The target is the flagella basal body P-ring formation protein FlgA from Rhizobiaceae.

Target sequence: MLCLKNVMKNWLIGGLIGALMLPAAAFAQTKYAVVPNVTIYPGDVISENLVAPVAVTNPRLAGGYASAVDQVVGKVAKRTLIAGRTIPLAVLQEPYTVKRGTNVRLTFSSARMVITARGAPTQDAMVGDVIKVRNLDTGVTVNGTVMADGSVEVVQK

Starting minibinder sequence: MSFRRFFEMEFRREGDIYILSFFSEDEEAVRIVSPGVSGRKDVEEMIEIAVKAGFLDPRYLEENLERALRLFEELRREQ

All structures and binding effects described here are computed predictions, and none is an experimental measurement.

The first design changes binder Arg31 to Gly and Ala50 to Leu, and the result is a large predicted loss. In the starting binder, Arg31 on the third strand makes a backbone hydrogen bond with target Thr116, while Ala50 on the first helix grazes target Ile115. The variant cannot be placed reliably on the target. Glycine may loosen the strand, or leucine may crowd the interface.

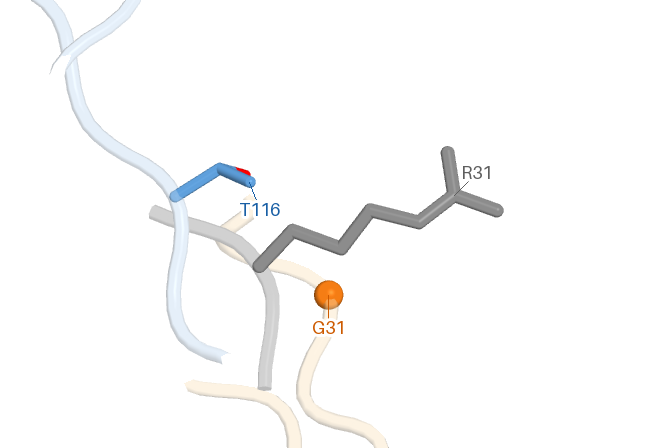
Binder Arg31 to Gly beside target Thr116, with the old side chain in gray, the new one in orange and the target in blue. Dashes in these pictures mark polar contacts in a single prediction; the text goes by what most predictions agree on, which may be fewer bonds.

Again from the start, binder Val30 goes to Tyr, Glu45 to Asn and Met46 to Asp. Predicted binding is sharply reduced. Originally, Val30 lightly touches target residues Ile115 to Ala117, Glu45 forms a salt bridge with target Arg112, and Met46 brushes target Met113. No dependable pose emerges afterward, so the cost of a charge beside that hydrophobic methionine is only one possible explanation.

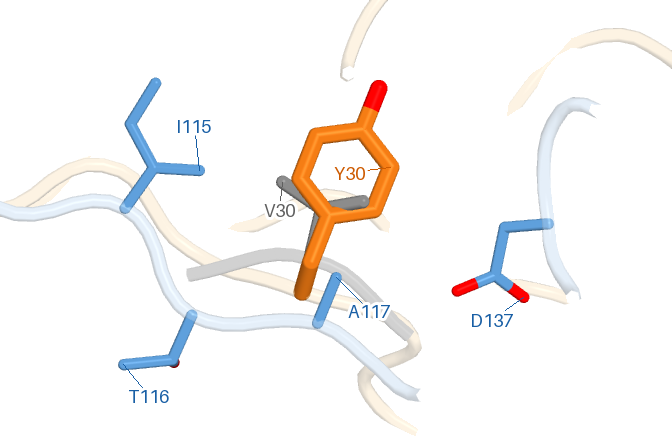
Binder Val30 to Tyr, with target Ile115, Thr116, Ala117 and Asp137.

Changing binder Glu27 to Tyr, Gly36 to Glu and Ala50 to Asp brings a large predicted loss, leaving the start as the running best. The substitutions remove the strand's salt bridge to target Arg118, replace a flexible loop residue near target Arg112, and put a carboxylate where alanine met target Ile115. Any of these could hurt, but the new complex is too uncertain to interpret.

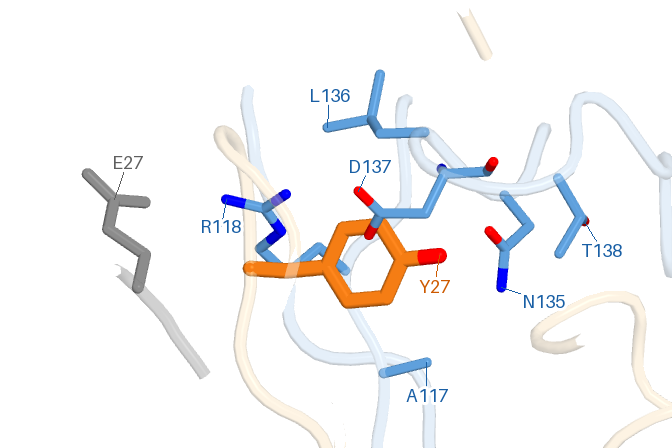
Binder Glu27 to Tyr, overlaid on the earlier pose, with target residues including Arg118, Asn135 and Asp137.

Binder Phe3 to Arg with Pro35 to Lys gives a predicted gain and becomes the running best. Both sit in loops. Phe3 grazed target Thr138, whereas Arg3 has no steady partner. Pro35 only brushed target Arg112, but Lys35 hydrogen-bonds to it backbone to backbone, and binder Ile32 and Met46 now pack against target Met113. Proline lacks an amide hydrogen and restricts the backbone, so replacing it plausibly extends the strand pairing, although neither substitution is tested alone.

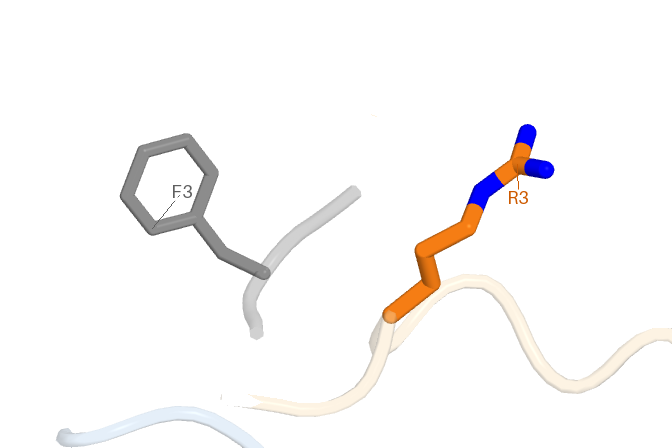
Binder Phe3 to Arg, with the old binder overlaid on the new pose and no target residue near enough to draw.

On this background, binder Val33 becomes Phe and Met46 becomes His, and predicted binding is reduced. Phe33 keeps the strand's backbone bond to target Val114 and adds packing against it, while His46 still rests on target Met113. However, binder Ile32 loses its packing on that methionine, and binder Ser34 loses its hydrogen bond to the backbone of target Arg112. The two rings may disturb the fit of their neighbors.

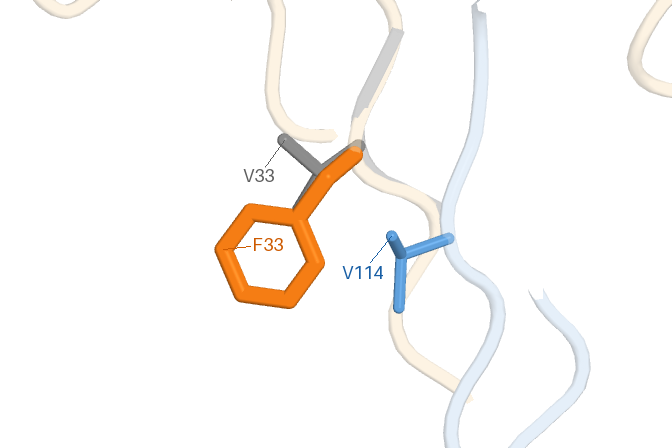
Binder Val33 to Phe beside target Val114.

With binder Arg4 to Lys and Arg12 to Lys, predicted binding is essentially unchanged, and neither is kept. In its loop, Lys4 still lies against target Asp137 but lacks the salt bridge and hydrogen bond that arginine made there. Position 12, on the first strand, has no stable target contact either way. The bond from binder Ser34 to target Arg112 also goes, suggesting that these polar contacts contribute little.

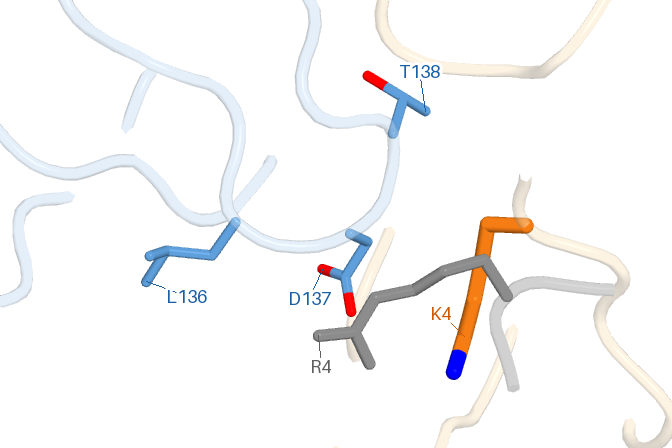
Binder Arg4 to Lys, with target Leu136, Asp137 and Thr138.

The next design takes binder Met46 to Ile and Ala50 to Leu, at a large predicted loss. Locally the helix looks comfortable, since Ile46 retains the contact with target Met113 and Leu50 packs against target Ile115, which alanine hardly reached. Yet binder Phe55, in the following loop, loses contact with target Thr107, Thr116 and Val154. Extra bulk may lever that loop away, and both designs containing Leu50 fare poorly, though neither isolates it.

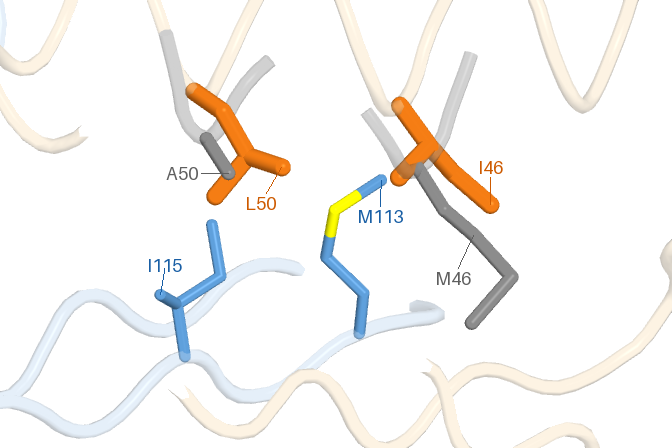
Binder Met46 to Ile and Ala50 to Leu, with target Met113 and Ile115.

Binder Val30 to Asn, on its own, reduces predicted binding. Valine lightly touches target Ile115, Thr116 and Ala117, and asparagine is just as peripheral, trading Ile115 for target Asp137. These contacts explain little. Valine's preference for strands and its nonpolar surface may help hold this segment in shape.

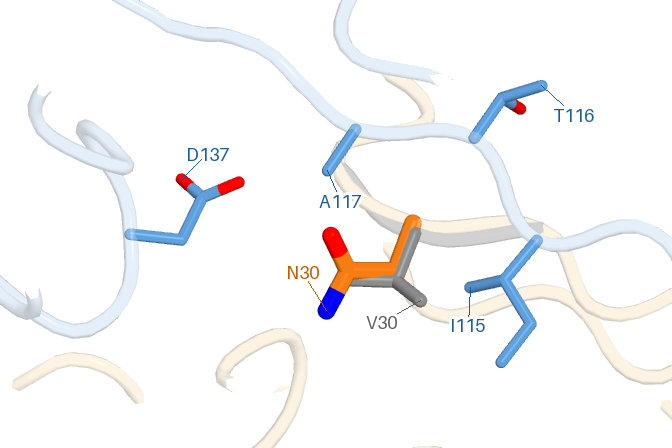
Binder Val30 to Asn near target Ile115, Thr116, Ala117 and Asp137.

Shortening binder Glu45 to Asp leaves predicted binding about the same, so the running best stands. The salt bridge from the helix to target Arg112 gives way to glancing contacts with target Arg112 and Met113. This ion pair seems dispensable, as is common where water competes for the charges.

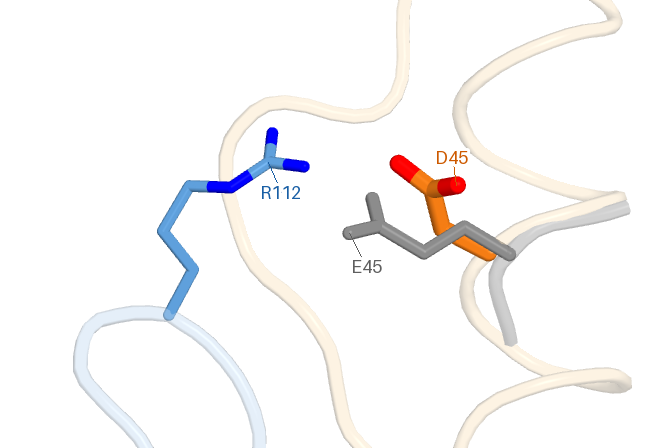
Binder Glu45 to Asp beside target Arg112.

Binder Glu27 to Asp yields neither a predicted gain nor a loss, and glutamate stays. The shorter side chain scarcely reaches from the strand to target Arg118, and their salt bridge disappears. That bridge also appears optional, although this substitution preserves the negative charge.

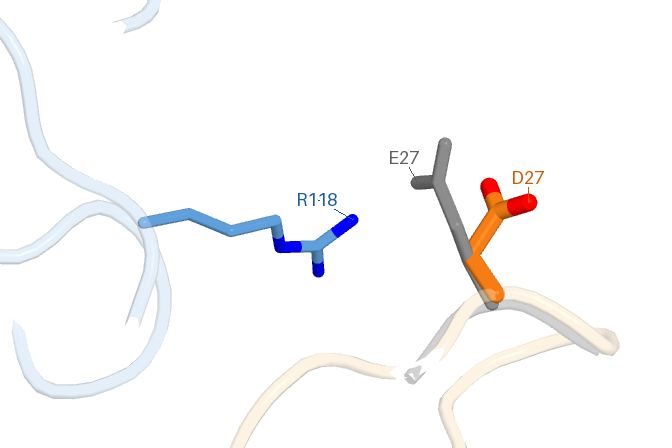
Binder Glu27 to Asp beside target Arg118.

When binder Ala29 goes to Met, Val33 to Ile and Gly54 to Leu, predicted binding is greatly reduced. Met29 turns light strand contacts into packing on target Arg118 and Asp137, and Ile33 keeps the backbone bond to target Val114. Leu54 packs against target Ile115 and Ala117, with its backbone hydrogen bond switching from target Thr138 to Asn135. Next door, binder Phe55 leaves target Leu106 and Thr107 and picks up target Val140. Losing glycine may reshape the loop and unseat the ring, at a cost the added contacts do not repay.

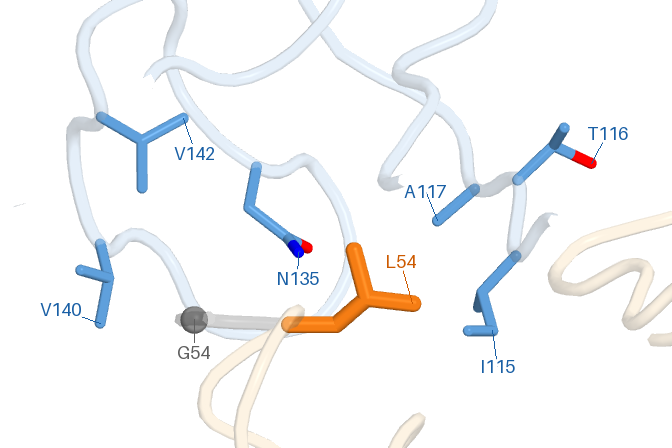
Binder Gly54 to Leu among target residues including Ile115, Ala117, Asn135 and Val140.

Binder Ile49 to Thr improves predicted binding and is carried forward. Both side chains pack from the helix against target Phe108, Met113 and Ile115, but binder Glu45 now takes over from Met46 in packing on that target methionine. The gain belongs to this single substitution, though the contacts do not clearly explain it. Perhaps a smaller branched residue lets the helix settle more comfortably, despite bringing a hydroxyl to a hydrophobic patch.

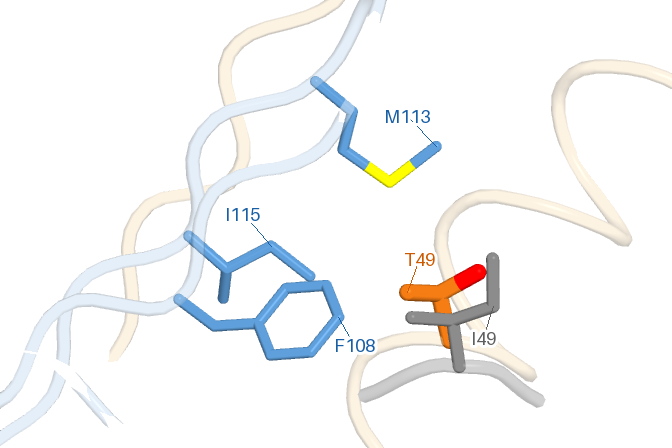
Binder Ile49 to Thr against target Phe108, Met113 and Ile115.

From the new running best, binder Arg31 to Leu, Leu56 to Ser and Asp57 to Ser together produce a large predicted loss. Position 31 keeps its backbone bond to target Thr116, and both loop positions still graze target Thr138. The contacts offer no explanation, so the cost may lie within the binder's own fold.

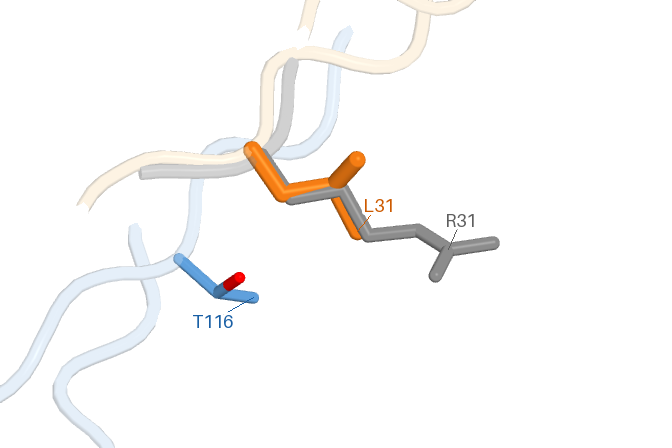
Binder Arg31 to Leu beside target Thr116.

After binder Ser34 to Ala, predicted binding is effectively unchanged, and serine is retained. Without the hydroxyl, this strand residue loses its hydrogen bond to the backbone of target Arg112 and merely brushes that residue and target Met113. Binder Ile32 also stops packing on the methionine. Neither contact seems essential, so their disappearance probably does not account for the earlier loss with Phe33 and His46.

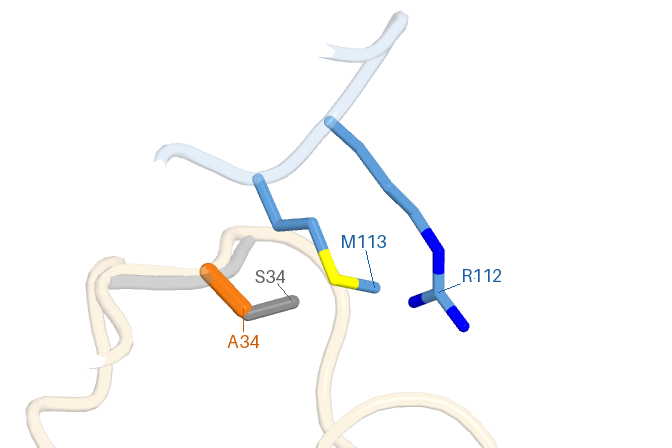
Binder Ser34 to Ala, with target Arg112 and Met113.

Changing binder Arg4 to Gly, Ala53 to Ile and Asp57 to Leu gives a predicted gain, and all three enter the running best. Arg4 sat near the like charge of target Arg118, whereas Gly4 makes a backbone hydrogen bond with target Asp137. On the helix, Ala53 packed only against target Phe108, while Ile53 also reaches target Ile115 and Gln156. Leu57 rests on target Thr138, which aspartate just grazed. Binder Phe55 gives up target Thr107 and Phe108. Less repulsion and broader nonpolar packing could both help, but their shares cannot be separated.

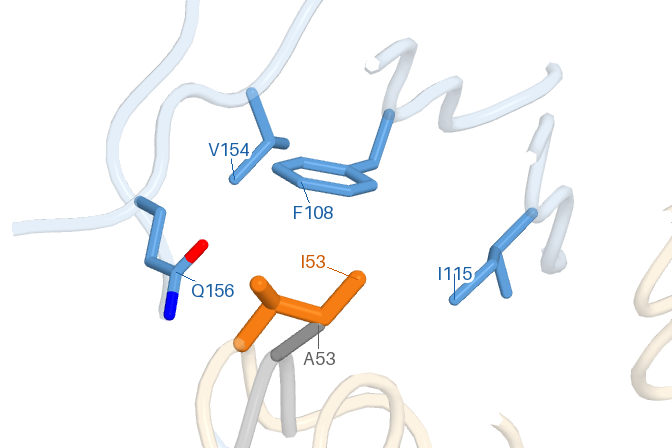
Binder Ala53 to Ile, with target Phe108, Ile115, Val154 and Gln156.

Binder Arg3 to Val makes no appreciable difference to predicted binding and is not kept. In the running best, Arg3 now lies against target Thr138, and valine does the same, so this loop contact apparently needs no charge.

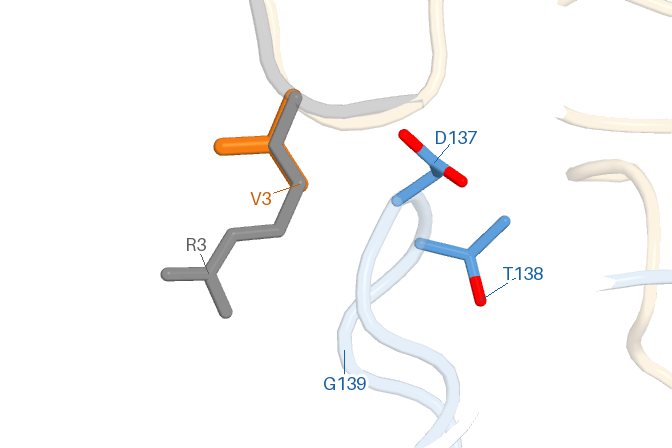
Binder Arg3 to Val near target Asp137, Thr138 and Gly139.

Pairing binder Arg3 to Lys with Glu45 to Val leaves predicted binding roughly level, and the running best holds. Lys3 exchanges packing on target Thr138 for a light touch on target Asp137. Val45 loses both the salt bridge to target Arg112 and the packing on target Met113, while binder Ile32 regains that methionine. Even the negative charge at position 45 appears unnecessary.

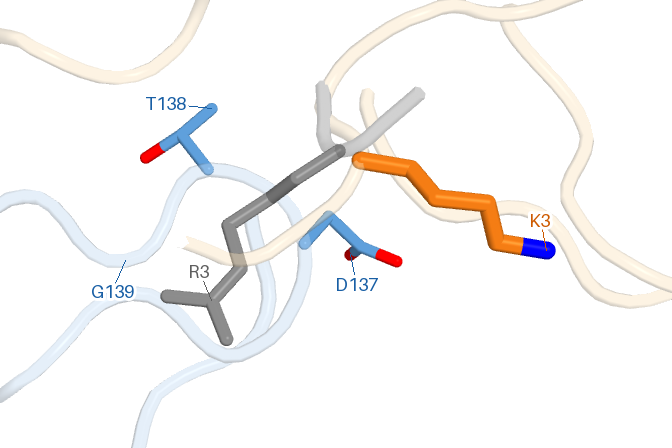
Binder Arg3 to Lys near target Asp137, Thr138 and Gly139.

The best design overall carries Phe3 to Arg, Arg4 to Gly, Pro35 to Lys, Ile49 to Thr, Ala53 to Ile and Asp57 to Leu. It shows a large predicted gain over the start, and its interface is modelled with confidence.

Final sequence: MSRGRFFEMEFRREGDIYILSFFSEDEEAVRIVSKGVSGRKDVEEMIETAVKIGFLLPRYLEENLERALRLFEELRREQ

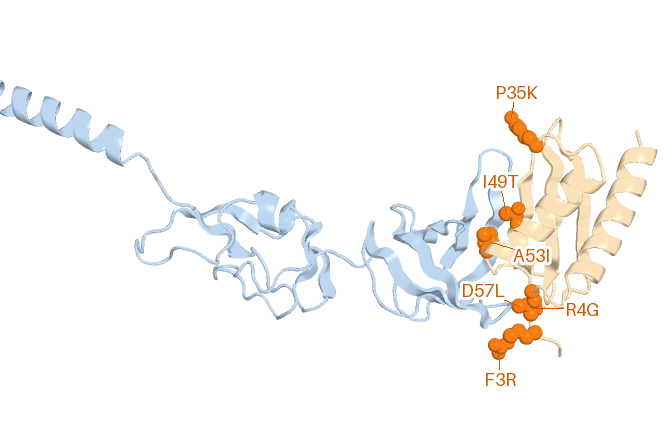
The whole final complex, with the target in pale blue, the binder in pale orange and side chains that differ from the start as orange spheres.

The predictions favor a binder that pairs a strand with the target, with the backbones of binder Arg31, Val33 and Lys35 bonding to target Thr116, Val114 and Arg112. Valine is preferred to asparagine at binder position 30, and proline is probably best avoided at 35. Alongside, the target's hydrophobic patch of Phe108, Met113 and Ile115 takes closely fitted side chains: binder Ile32, a compact Thr49, a small Ala50 and a larger Ile53. In the loop, binder Gly54 and the aromatic Phe55 appear worth preserving, with the ring against target Leu106, Ile115, Ala117 and Val154. Binder Gly4 and Leu57 meet target Asp137 and Thr138 through a backbone bond and nonpolar packing.

The predictions are largely indifferent to the salt bridges from binder Glu27 and Glu45, the Ser34 hydroxyl and the charge at position 3. They disfavor designs that enlarge binder Ala50 or Gly54, or replace Arg31, Val33 or Met46, although that evidence comes entirely from combined substitutions. Added contacts do not by themselves improve predicted binding, and bulk that pulls binder Phe55 away from target Leu106 or Val154 seems especially worth avoiding.